Q: What stands out at this site on the target, an OmpR/PhoB-type domain-containing protein from Hyphomicrobiales?

A: A helix tyrosine, offering an aromatic surface among several aspartates and near a short loop. The structures and binding outcomes discussed here all come from computation, with nothing measured.

Q: The binder is a nanobody, and both chains are numbered sequentially, without an antibody scheme.

Target: MPYLFEDFALDGDRRELRRGNELVPIEPQVFDLLQYLIGNRERVVSKDDLVDAVWQGRIVSDATLASRVNAARSALRDNGEQQRLVRTFPRRGFRFVGTVREEAGAEAIAPIEQAKPGLGIPARPSIAVLPFVNLSGDAD

Starting nanobody: QVQLQESGGGLVQAGGSLRLSCAASGNIFSRYAMGWYRQAPGKEREFVAAINIFGTPGYADSVKGRFTISRDNAKNTVYLQMNSLKPEDTAVYYCASGGGRYWGQGTQVTVSS

How do they meet?

A: The binder's CDR2 covers the target's Asp32, Gln35 and Tyr36 and reaches Val54 and Gln56. CDR1 and CDR3 meet the target's Asp52, while framework Phe47 rests against the target's Arg58.

Q: What does Gly58→Arg do in the binder's CDR2?

A: It is predicted to be tolerated, with no real change, so the starting design remains the current lead. Glycine has no stable contact, whereas arginine hydrogen-bonds to the target's Gln56 backbone and lies against the target's Arg58, bringing two positive charges together. Binder residues 31 and 99 gain backbone hydrogen bonds, but the Phe47 contact and the salt bridge from the binder's Arg101 to Asp52 disappear. Gains and losses may cancel.

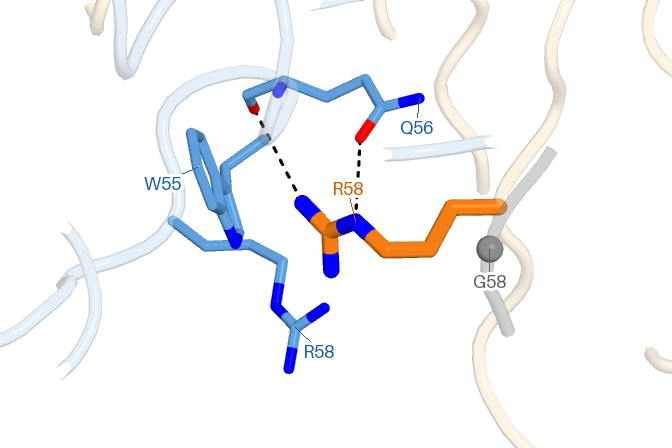
Gly58→Arg near the target's Trp55, Gln56 and Arg58, with the old residue gray, the new one orange and the target blue. Each close-up shows one of several predicted models, with close polar atoms joined by dashes; some don't hold up in repeat predictions, and the text doesn't count them.

Q: And Ala50→Asn/Asn52→Met/Phe54→Val, all in CDR2?

A: The combination is predicted to be severely damaging and is dropped. In the current lead, Ala50 touches the target's Gln56, Asn52 hydrogen-bonds to Asp32 and the Val54 backbone, and Phe54 covers Asp32, Gln35 and Tyr36. The variant has no reliable placement. Methionine cannot reproduce those hydrogen bonds and valine offers less surface, but the blame cannot be apportioned.

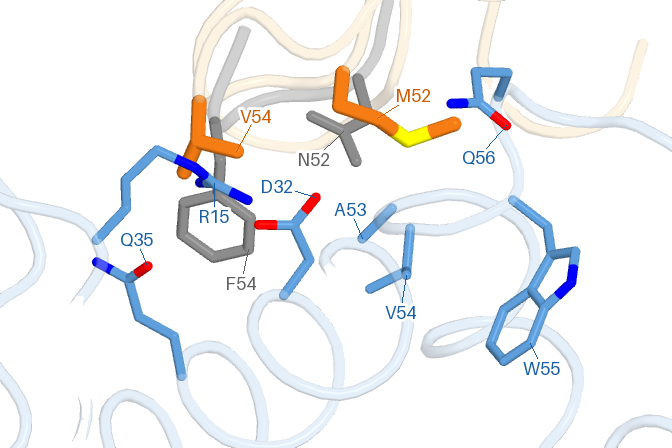
Asn52→Met and Phe54→Val overlaid on the earlier pose, near the target's Asp32, Gln35, Val54 and Gln56.

Q: How does Tyr32→Thr in CDR1 fare?

A: This mutation is predicted to be advantageous, and the variant becomes the current lead. Tyrosine presses against the target's Asp52, while threonine only grazes it. Less contact does not itself explain a gain, though a compact side chain may let CDR1 settle more comfortably.

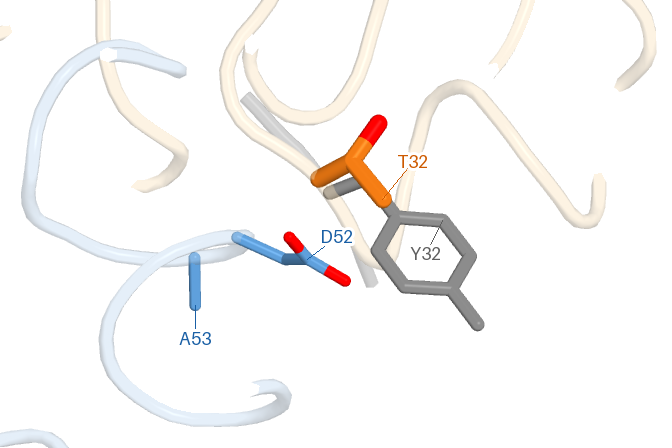
Tyr32→Thr beside the target's Asp52 and Ala53.

Q: What about its neighbor, Arg31→Trp?

A: It is predicted to be damaging and is not kept. Arg31 pairs with the target's Asp49 in the starting design but has no lasting partner in the current lead. Tryptophan merely brushes the target's Ala53, the binder shifts, and its Thr56 loses a hydrogen bond to the target's Arg15. The bulky ring may disturb the fit while adding little.

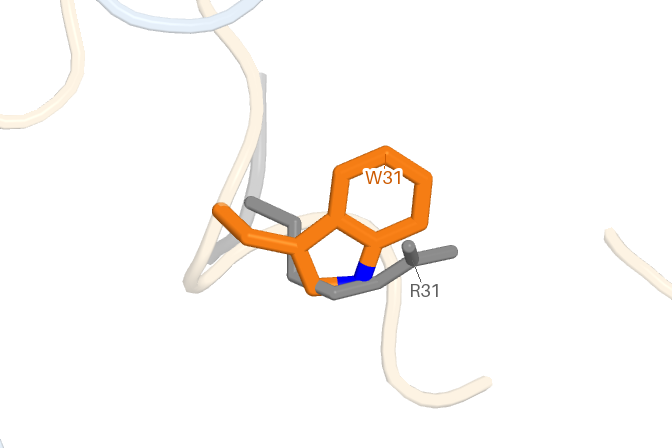
Arg31→Trp, with no target residue close enough to draw.

Q: What happens with Tyr59→Lys in CDR2?

A: The exchange is predicted to be tolerated, making little difference, and the current lead stands. Neither side chain holds a contact with the target, which probably explains why a ring can give way to a charge.

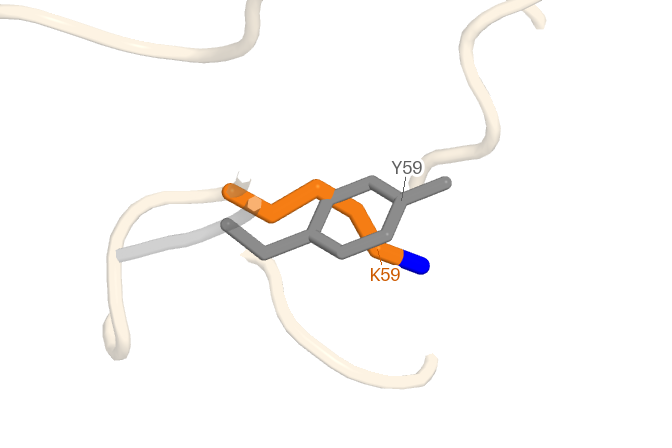
Tyr59→Lys, with no target residue within drawing range.

Q: And Thr32→Asn in CDR1?

A: Asparagine is predicted to be damaging, so threonine stays. The light touch on the target's Asp52 vanishes. Being small and polar is apparently not enough here.

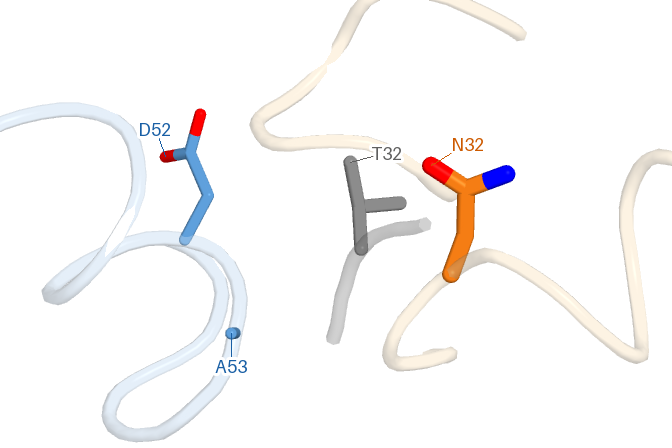
Thr32→Asn next to the target's Asp52 and Ala53.

Q: What comes of Ile53→Trp in CDR2?

A: It is predicted to be highly damaging and is discarded. Isoleucine nestles against the target's Tyr36 and Ala53, and its backbone hydrogen-bonds to that of Ala53. With tryptophan, no dependable binding arrangement emerges. The much larger side chain probably cannot fit while the backbones stay paired.

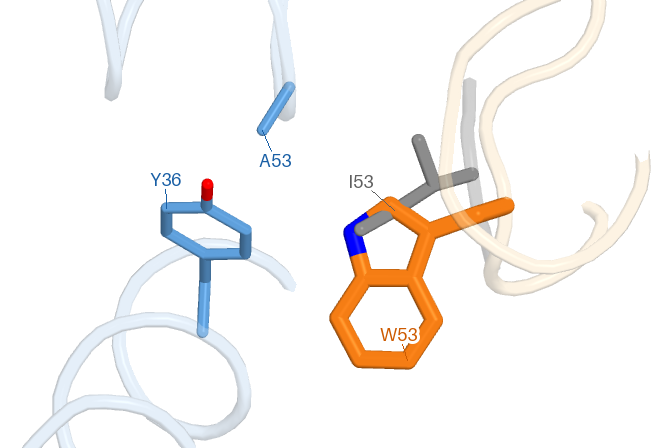
Ile53→Trp by the target's Tyr36 and Ala53.

Q: How about Pro57→Val in the same loop?

A: Valine is predicted to be tolerated, without a clear gain, so proline remains. Both just skim the target's Gln56. The binder's Thr32 gains a hydrogen bond to the target's Asp52 backbone, while Ala33 loses its contact with Gln56, which looks like an even trade.

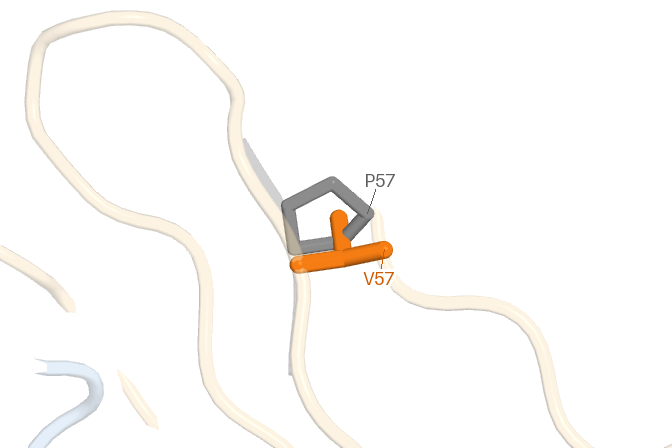
Pro57→Val, with no target residue near enough to show.

Q: What does Phe54→Asn do in CDR2?

A: This change is predicted to be severely damaging and is set aside. Phenylalanine spreads across the target's Asp32, Gln35 and Tyr36, whereas the asparagine variant cannot be placed with confidence. Although that patch carries polar groups, its aromatic ring and side-chain carbons seem to need a broad nonpolar cover.

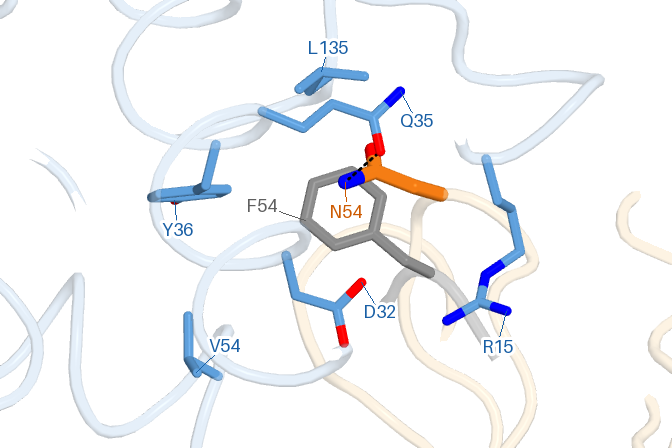
Phe54→Asn with the target's Arg15, Asp32, Gln35 and Tyr36.

Q: And Arg31→Asp/Ile53→Tyr/Phe54→Lys, spanning CDR1 and CDR2?

A: Together they are predicted to be very damaging, and none is kept. Arg31 has no steady contact to lose, but Ile53 and Phe54 both lean on the target's Tyr36, and the variant finds no convincing pose. Crowding at 53, loss of the ring at 54 and a new negative charge near an acidic surface could each contribute.

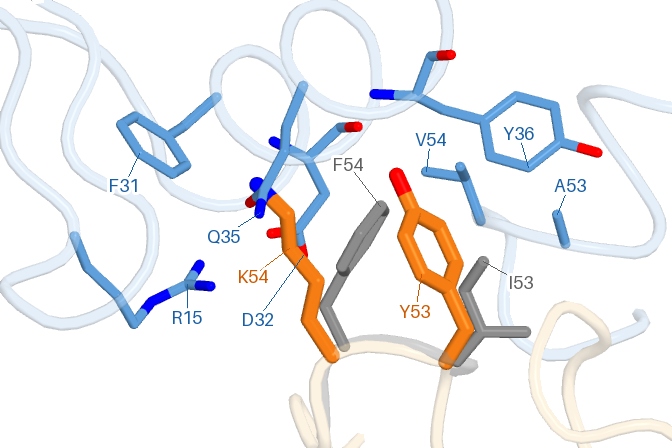
Ile53→Tyr and Phe54→Lys overlaid on the earlier pose, near the target's Asp32, Gln35, Tyr36 and Ala53.

Q: Where does Thr32→Ser leave the design?

A: Behind the current lead: serine is predicted to be damaging, so threonine is retained. Serine still grazes the target's Asp52, but the binder's Arg101 loses its salt bridge to that residue. Since serine keeps the hydroxyl and asparagine also falls short, threonine's compact, beta-branched shape may be what positions CDR1.

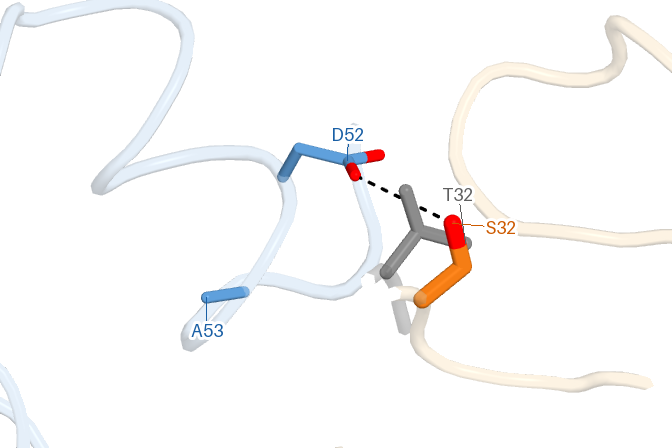
Thr32→Ser alongside the target's Asp52 and Ala53.

Q: What about Phe54→Ile?

A: It is predicted to be strongly damaging, and phenylalanine stays. The packing over the target's Asp32, Gln35 and Tyr36 gives way to an uncertain pose. Isoleucine is nonpolar too, so the ring's size and flatness probably matter as well as its hydrophobicity.

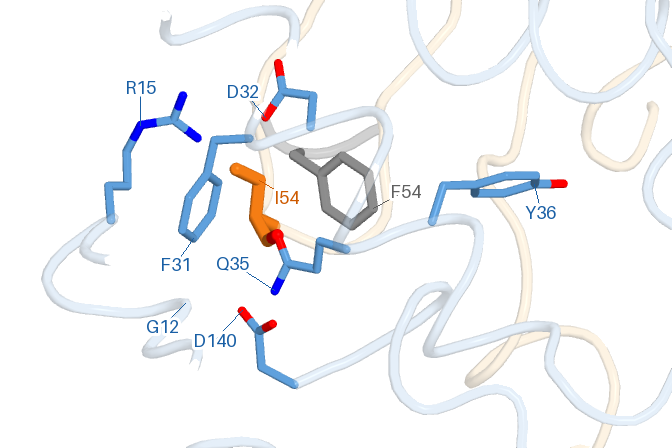
Phe54→Ile with the target's Phe31, Asp32, Gln35 and Tyr36.

Q: How does Gly58→Arg/Tyr59→Lys/Gly99→Pro, across CDR2 and CDR3, turn out?

A: This set is predicted to be advantageous and becomes the current lead. Where Gly58 brushes the target's Gln56, arginine lies along the target's Arg58 despite their like charges, and Phe47 loses its contact there. Position 59 still touches nothing. Gly99 skims the target's Gly57 and Arg58, while proline skims Asp52 and Gly57 and might stiffen CDR3. The first two mutations are neutral singly, but proline is never tried alone and the earlier Gly58→Arg variant still has Tyr32, so no one mutation earns the credit.

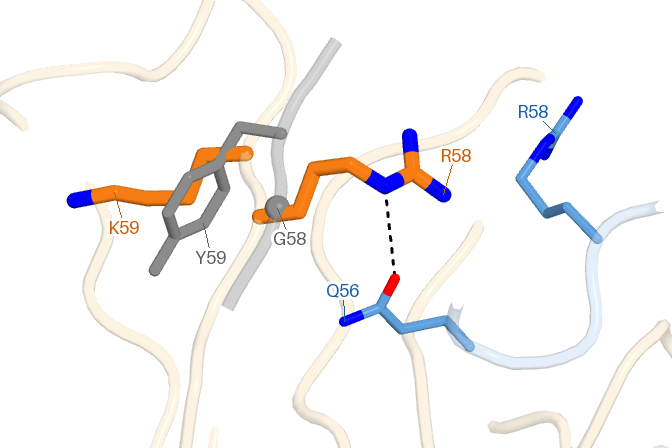
Gly58→Arg and Tyr59→Lys near the target's Gln56 and Arg58.

Q: And Ala33→Arg in CDR1?

A: Arginine is predicted to be severely damaging and is not carried forward. Alanine makes a backbone-to-backbone hydrogen bond with the target's Asp52 and sits against Gln56; the variant has no trustworthy pose. There is probably no room for a long side chain, even a positive one near an aspartate.

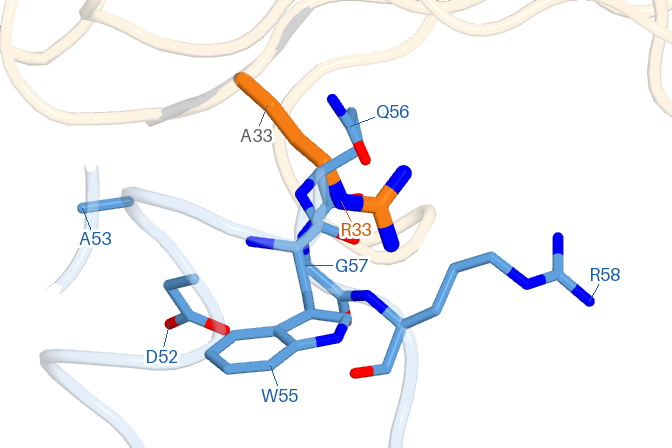
Ala33→Arg overlaid on the earlier pose, near the target's Asp52, Gln56, Gly57 and Arg58.

Q: What does Met34→Leu in CDR1 do?

A: It is predicted to be advantageous, giving a new current lead. Neither residue maintains contact with the target, so the contacts do not explain the gain. This position usually faces the nanobody core, where leucine might support CDR1 better.

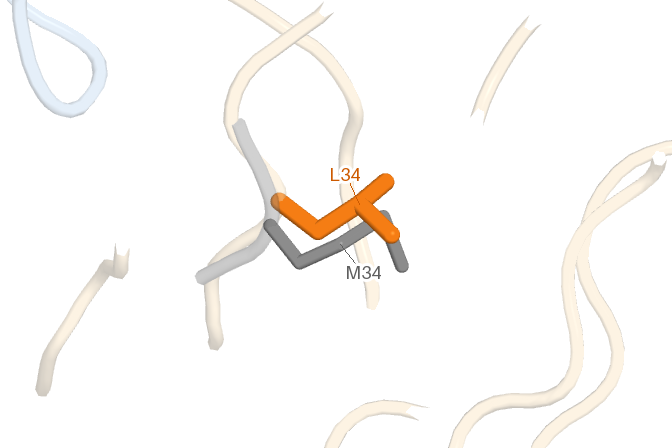
Met34→Leu, with no target residue close enough to appear.

Q: Which design is best overall?

A: The one carrying Tyr32→Thr/Met34→Leu/Gly58→Arg/Tyr59→Lys/Gly99→Pro. It is predicted to bind far better than the start, with a confidently modelled interface.

Final nanobody: QVQLQESGGGLVQAGGSLRLSCAASGNIFSRTALGWYRQAPGKEREFVAAINIFGTPRKADSVKGRFTISRDNAKNTVYLQMNSLKPEDTAVYYCASGPGRYWGQGTQVTVSS

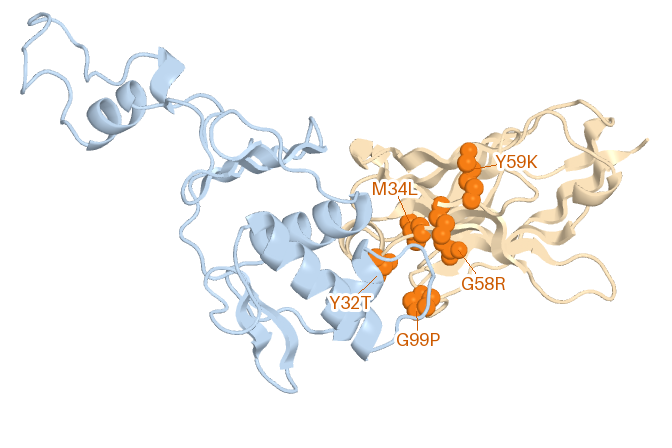
The whole final complex, with the target pale blue, the binder pale orange and side chains that differ from the start as orange spheres.

Q: What does this target want from a binder?

A: The predictions favor a nonpolar pair against the target's Tyr36: an aromatic ring at binder position 54 and a moderately sized isoleucine at 53. Around them, the binder's Asn52 and Thr56 hydrogen-bond to the target's Asp32, Thr56 also reaches Arg15, and Arg101 forms salt bridges with Asp48 and Asp52, though none of these three is varied alone.

Near the target's Asp52, the predictions favor a tiny alanine at binder position 33, allowing the backbones to meet, and threonine at 32, with leucine behind them at 34. Binder positions 57, 58 and 59 look more forgiving. They argue against giving up the ring at 54, adding bulk at 31, 33 or 53, and replacing Thr32 with serine or asparagine.